# Changing a minibinder against a 4-phosphopantetheinyl transferase

The target is a 4-phosphopantetheinyl transferase family protein from Myxococcia, possibly a single domain of it.

Target sequence: MVVLALGCDPWVGVDVERLDRSVRPLEVADRFFSPLEVDGLRSLPTERHRDRFLALWTLKEAYIKARGMGLALPLRDFSFSPDASPPSVRFEPSLGDDESRWRFERVDLDSGHRVAVAAKVPRLTVHLSRVDLEALASHVGLPHTAGAV

Starting binder: MKKYKKDDIKAIALDLPEEPNKEPQYEYIPLGEYEELTEEEMEKRKQKAIKKYLEKYKKEREKQ

Backbone model:
């Protein structure tokens, strides 16, 4: 799966993740998530940990990509509320960013993928479509593995 | 007549069937400055972006 995001605004980040991604939710969250996010995750039953983790992870990755700072961004200084509609964020004052200027969206695809969008815009509308790449493959010569049998 | 405003994001999910277990990827493609686009104008930009990505994808596979 690849997601192409088209827009006018220069401050846009997108992340796409498989819902069945193999992770160790608490180990990764302890390293990269805010204390508030970790506490929220640990308060859930174990069977809810993967989905909650992936909800937080995709939003955090989208914001990180929108900021373009890589590892320099203090990942523990922002906390997502992924169950809000739309998703919301809280910034620590030390982050040096304004949470009121950011908008987020989350879309789960029936392909088993989760997409998150972060944008520094007063209002965010995401128009999502899916394209069957096989319908387009013939004109760009994309390889097919189906002939291996 | 549907219009796309400058704050709108068009996201296009492309299925890549030959690598179903590969990590999903994304690209952001800036459209330049505009106040509004018609559906026809947005569709042209969508198709250009898909074509450009597919050409890059083909080129990267040929390097292997």
């Amino acid at each position: 799966m690849v997601v192409l995001a088209l827009g006018c605004d220069p401050w846009v980040g997108v992340d796409v993740e498989r819902l069945d991604r193999s992770v160790r939710p608490l180990e990764v969250a302890d390293r990269f998530f805010s204390p508030l996010e970790v506490d929220g995750l640990r308060s859930l039953p174990t069977e809810r940990h993967r989905d909650r983790f992936l909800a937080l992870w995709t939003l955090k990755e989208a914001y990180i990509k929108a900021r373009g700072m890589g590892l320099a961004l203090p990942l523990r200084d922002f906390s997502f509320s992924p169950d809000a509609s739309p998703p919301s964020v809280r910034f620590e004052p030390s982050l040096g960013d304004d949470e009121s200027r950011w908008r987020f969206e989350r879309v789960d695809l029936d392909s088993g993928h989760r997409v998150a969008v972060a944008a520094k815009v007063p209002r965010l509308t995401v128009h999502l479509s899916r394209v069957d790449l096989e319908a387009l493959a013939s004109h760009v010569g994309l390889p097919h593995t189906a002939g291996a049998v | 007549m549907k219009k796309y405003k400058k704050d709108d994001i068009k996201a296009i999910a492309l299925d890549l069937p030959e690598e179903p277990n590969k990590e999903p990827q994304y690209e952001y493609i800036p459209l330049g400055e505009y106040e509004e686009l018609t559906e026809e104008e947005m569709e042209k930009r969508k198709q250009k972006a898909i074509k450009k990505y597919l050409e890059k994808y083909k080129k990267e596979r040929e390097k292997q």

All structures and binding effects described here are computed rather than measured.

Design 1. What does E18D+Y34W do to the binder, whose E18 has no lasting target contact and whose Y34 rests on target C8? Prediction: The pair is neutral and is not kept. D18 also finds no steady partner, and W34 still rests on C8, so the larger ring seems to add little.

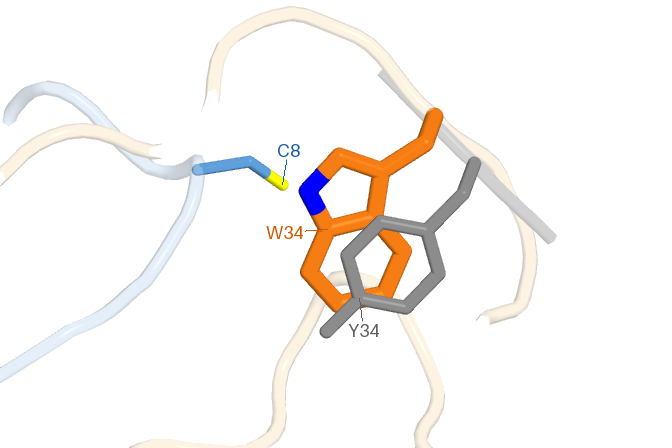
Y34W beside target C8, with the old side chain gray, the new one orange and target residues blue. Dashes in these pictures mark polar contacts in a single prediction; the text goes by what most predictions agree on, which may be fewer bonds.

Design 2. Binder D15 forms a salt bridge with target R130, while I29 touches target L4 and pairs with the backbone of A5 and G7. How does D15P+I29A fare? Prediction: It scores below the starting design and is dropped. The binder cannot be placed reliably, so contacts offer no explanation.

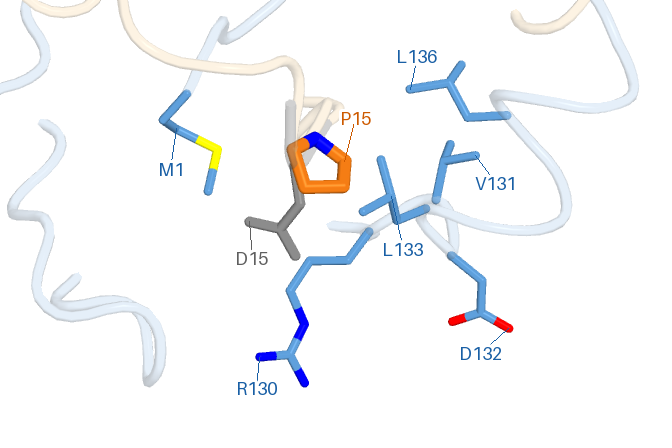
D15P with target M1, R130 and L133.

Design 3. In the binder's first strand, L14 bonds to the backbone of target V2 and lies against L4 and V131. What follows from L14M? Prediction: Computed affinity increases greatly, making this the best design so far. M14 retains those contacts and adds packing against target V2 and L136. Methionine may fit this hydrophobic patch more comfortably than leucine, though the extra contacts need not be the cause.

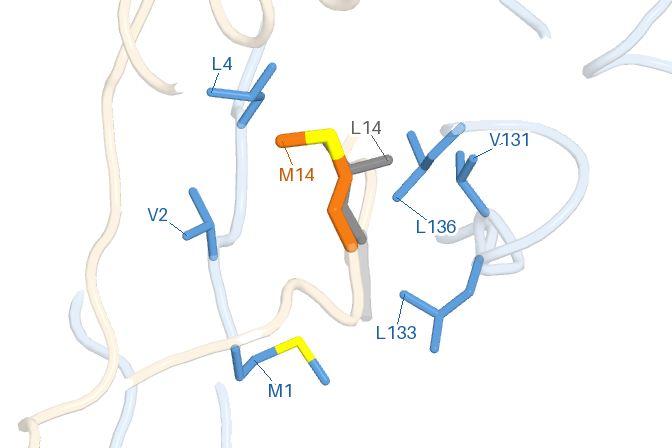
L14M among target V2, L4, V131 and L136.

Design 4. What about Q25M+L54Y, where second-strand Q25 pairs with the backbone of target M1 and V3, and helix residue L54 touches target L136 and H139? Prediction: Modelled affinity decreases sharply, and both changes are discarded. M25 preserves the pairing, but Y54 shifts to target L133. Tyrosine may be too bulky for leucine's place, although either change could be responsible.

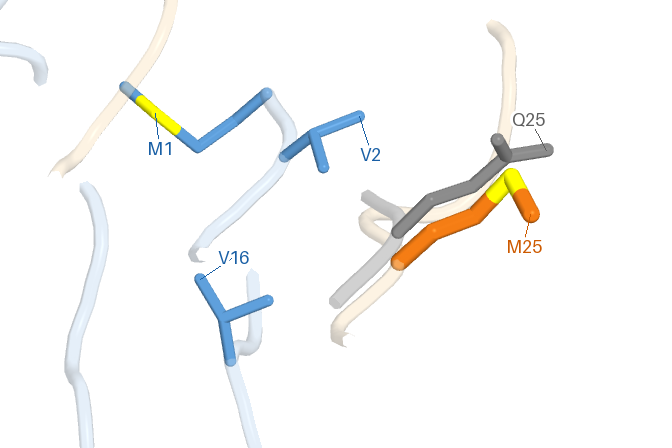
Q25M near target M1, V2 and V16.

Design 5. K46, in the binder's helix, only grazes target L6, S129 and G147. Does K46R matter? Prediction: It is expected to weaken binding, so lysine stays. R46 makes similarly faint contacts, while binder K10 loses a hydrogen bond to target S129. The larger arginine may disturb its neighbors.

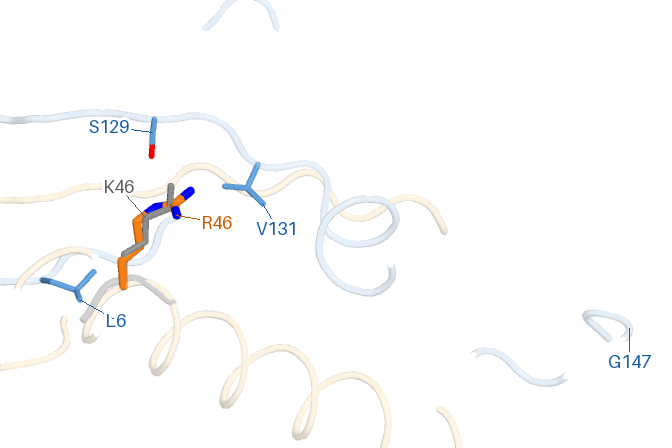
K46R with target L6, S129, V131 and G147.

Design 6. First-strand A13 touches target M1 and pairs with S129 and V131, while helix residue Y53 lies on target V2 and L4. What comes of A13L+Y53F? Prediction: The pair is deleterious and is set aside. L13 reaches target V3, L109 and R130, and F53 keeps tyrosine's contacts. Crowding at 13 or the missing hydroxyl at 53 could be the cost.

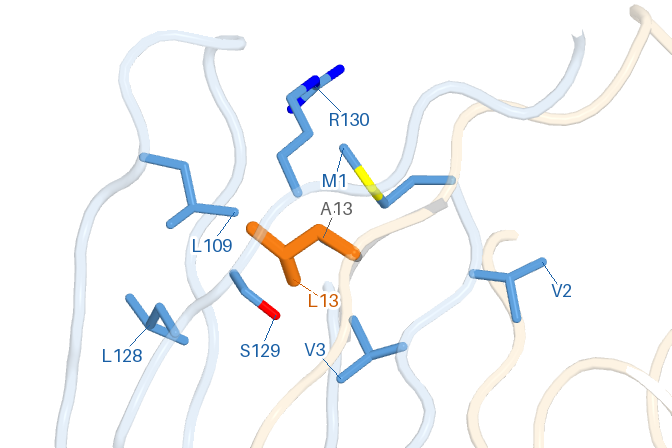
A13L with target M1, V3, L109 and R130.

Design 7. What happens when D15L alone replaces the binder's loop aspartate that bridges to target R130? Prediction: Computed affinity decreases steeply, so D15 stays. L15 touches target M1, but the salt bridge is gone. A nonpolar contact is probably a poor substitute for a negative charge near arginine.

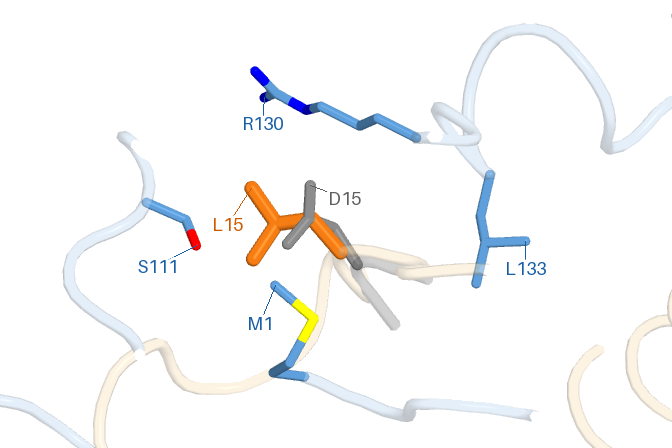
D15L near target M1, S111, R130 and L133.

Design 8. First-strand K10 pairs with the backbone of target L6, leans on H127 and hydrogen-bonds to S129. How does K10L compare? Prediction: It is expected to strengthen binding and joins L14M in the best design so far. L10 adds packing against target L6, while binder K46 takes over the bond to S129. Leucine plausibly suits this partly nonpolar site better than a charged residue.

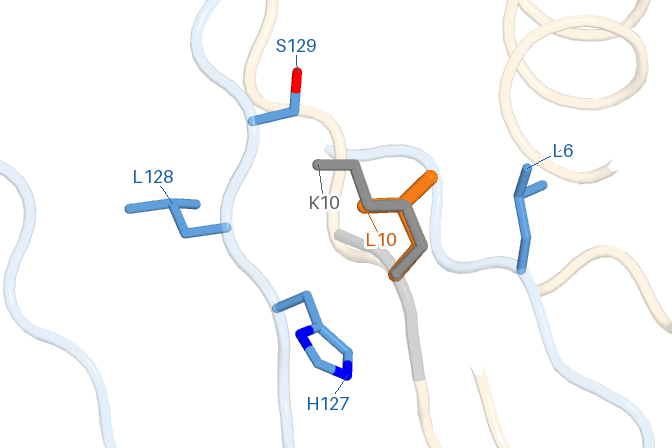
K10L beside target L6, H127 and S129.

Design 9. Binder A13 now makes only backbone bonds, and M14 nestles against target V2, L4 and L136. What is the effect of A13V+M14I? Prediction: It scores about level with the best design so far and is not adopted. V13 gains target M1, L109 and R130, while I14 packs only against L4. Both keep their backbone bonds, consistent with beta-branched residues suiting strands.

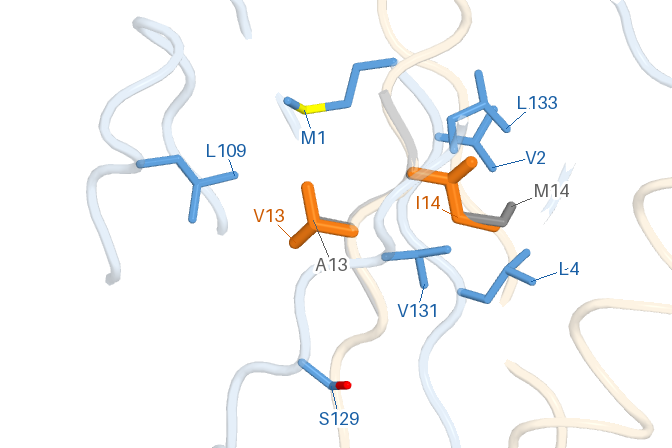
A13V+M14I with target M1, V2, L4 and L109.

Design 10. What does D7G+I12V do, given that loop residue D7 touches target V121 and P122, and first-strand I12 touches target L4 and L6? Prediction: Modelled affinity increases, and both changes carry forward. G7 makes backbone hydrogen bonds to target D9 and T125, and binder D8 regains a salt bridge with target R123. V12 keeps only its backbone bond to L4. Glycine may let the loop settle closer, but its contribution is not isolated.

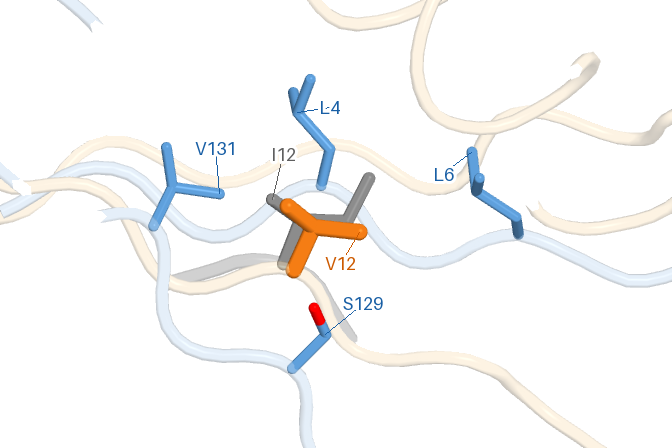
I12V with target L4, L6, S129 and V131.

Design 11. Besides bridging to target R123, binder D8 hydrogen-bonds to target H127, while second-strand E27 pairs with target V3 and A5. Where does D8L+E27D land? Prediction: It scores far below the best design so far and is dropped. L8 touches target T125 and H127 but loses both polar bonds, whereas D27 stays paired. Those lost bonds are a likely cause, though aspartate also tends to form strands poorly.

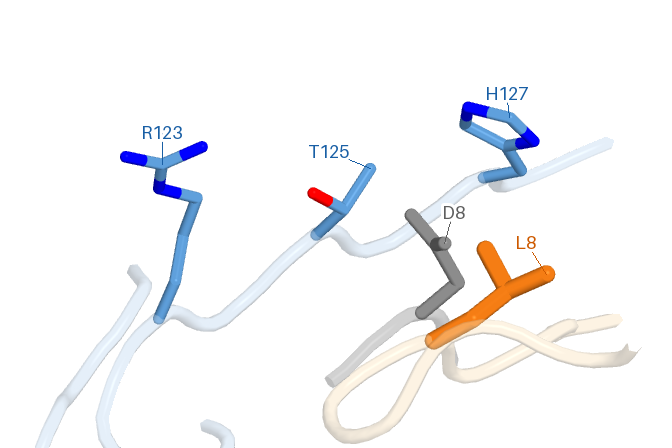
D8L beside target R123, T125 and H127.

Design 12. Binder M14 sits against target V2, L4, V131 and L136. What does M14I do by itself? Prediction: The change is neutral, and methionine stays. I14 keeps the backbone bond to V2 but packs only against L4. Methionine's wider reach therefore does not readily explain its advantage over leucine.

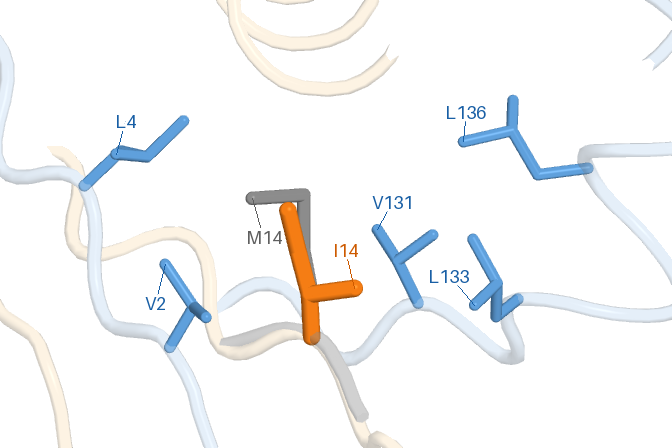
M14I among target V2, L4, V131 and L136.

Design 13. Second-strand Y28 lies across target A5, G7 and V12 and hydrogen-bonds to the backbone of G7 and D9. What results from Y28D? Prediction: It is expected to diminish binding greatly and is rejected. D28 merely brushes A5 and V12. Aspartate is probably too short and polar to replace the ring and its hydroxyl.

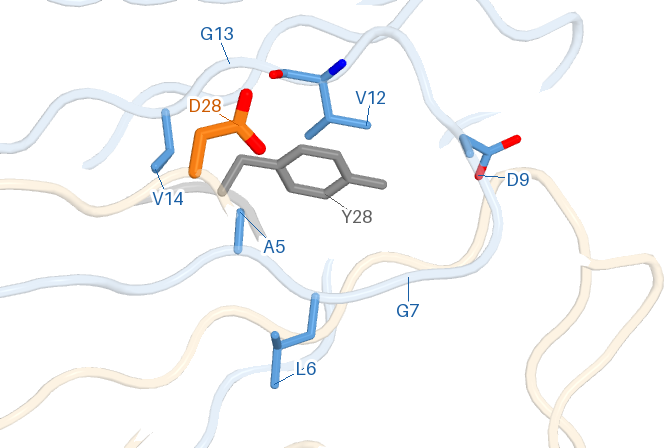
Y28D with target A5, G7, D9 and V12.

Design 14. How does L10F+A13L fare, when binder L10 touches target L6 and H127, and A13 pairs with target S129 and V131? Prediction: Computed affinity decreases, so neither change is kept. F10 loses the packing against L6, and L13 again reaches target V3, L109 and R130. Both designs containing A13L fall behind, which suggests leucine is too large there without proving it.

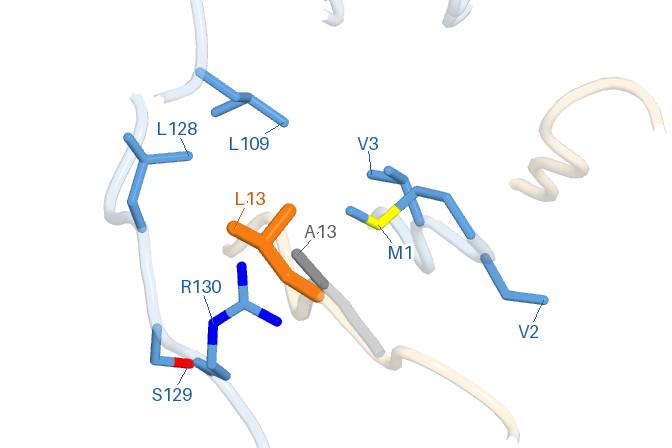
A13L near target V3, L109, S129 and R130.

Design 15. First-strand A11 pairs with the backbone of target H127 and S129, and loop residue E18 has no stable partner. What about A11V+E18D? Prediction: Modelled affinity is essentially unchanged, and the pair is left out. V11 adds contacts with target V126 and L128, while D18 remains free. There seems to be room for valine but little to gain.

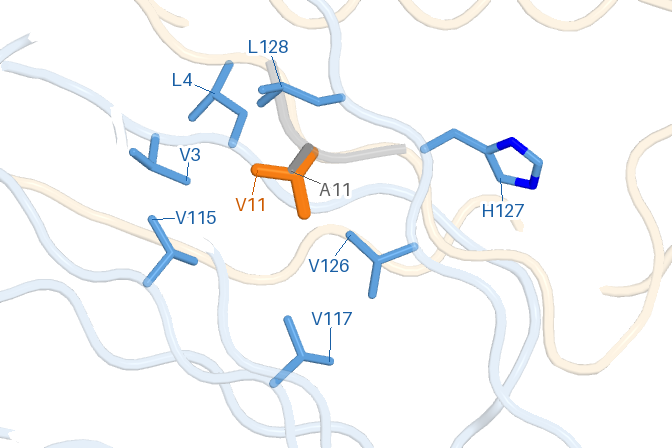
A11V with target V126, H127 and L128.

Design 16. In the binder's loops, D15 now only skims target R130 and its surroundings, while L31 rests on target L6 and G7. What does D15L+L31Y bring? Prediction: The combination is deleterious and is not retained. L15 touches target M1 and Y31 adds target C8, but binder L10 and M14 lose some packing. Aspartate may matter near R130 even without a steady salt bridge, though L31Y could contribute.

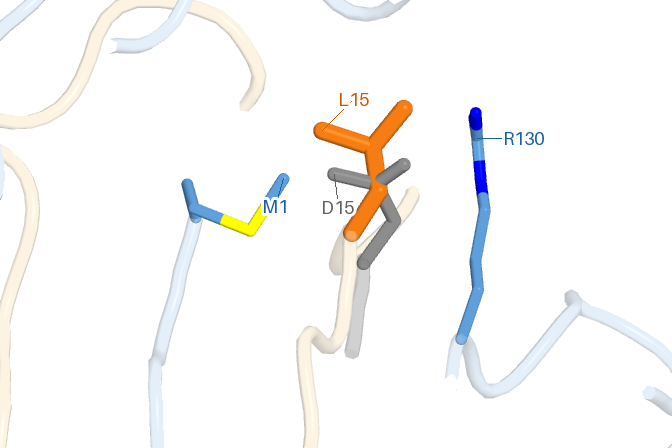
D15L beside target M1 and R130.

Design 17. Binder loop residue K5 sits near target R123, another positive charge. What is the effect of K5S? Prediction: It scores about the same as the best design so far and is not kept. S5 lightly contacts target C8 and R123. Any repulsion from the flexible lysine is probably minor.

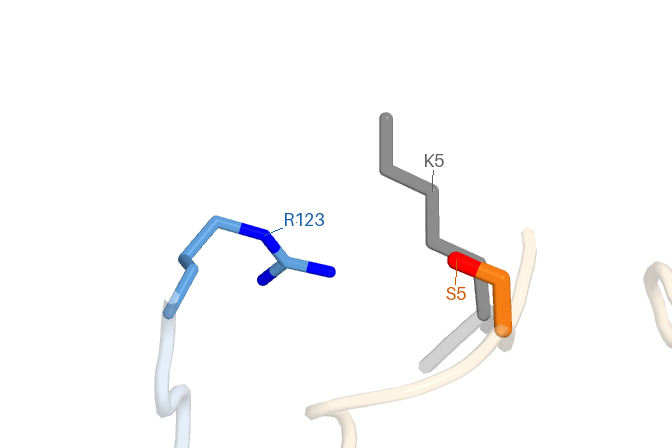
K5S near target R123.

The best design overall is design 10, which carries D7G+K10L+I12V+L14M and scores far above the starting binder in predicted affinity, with a confidently modelled interface.

Final binder: MKKYKKGDILAVAMDLPEEPNKEPQYEYIPLGEYEELTEEEMEKRKQKAIKKYLEKYKKEREKQ

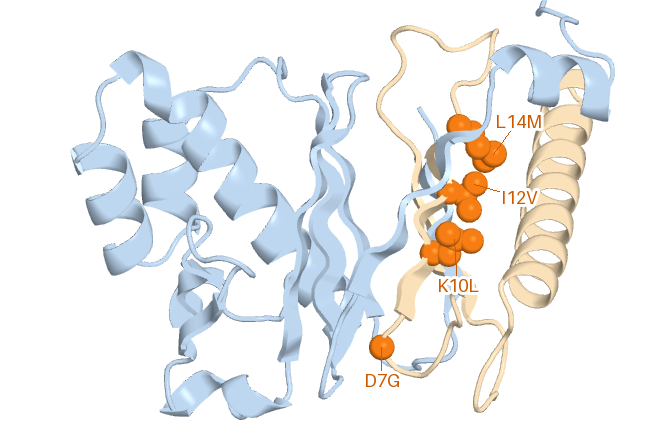
The final complex, with the target pale blue, the binder pale orange and side chains that differ from the start as orange spheres.

The predictions favor a binder whose two strands, around positions 8–14 and 25–29, pair with the target's backbone along M1–G7, with the first also pairing along T125–V131. On that frame, they favor leucine at binder position 10 against target L6, methionine or isoleucine at 14 against target L4, and tyrosine at 28 for both packing and hydrogen bonds. Aspartate is preferred at 15 near target R130, and probably at 8 near target R123 and H127. Glycine at 7 and valine at 12 are favored as a pair.

The clearest changes to avoid are leucine at binder position 15, aspartate at 28 and arginine at 46. Evidence from paired changes also argues, less firmly, for keeping position 13 small and leaving leucine at 54 against the target's helix. Extra hydrophobic contacts alone do not reliably increase predicted affinity, particularly when they replace a polar interaction.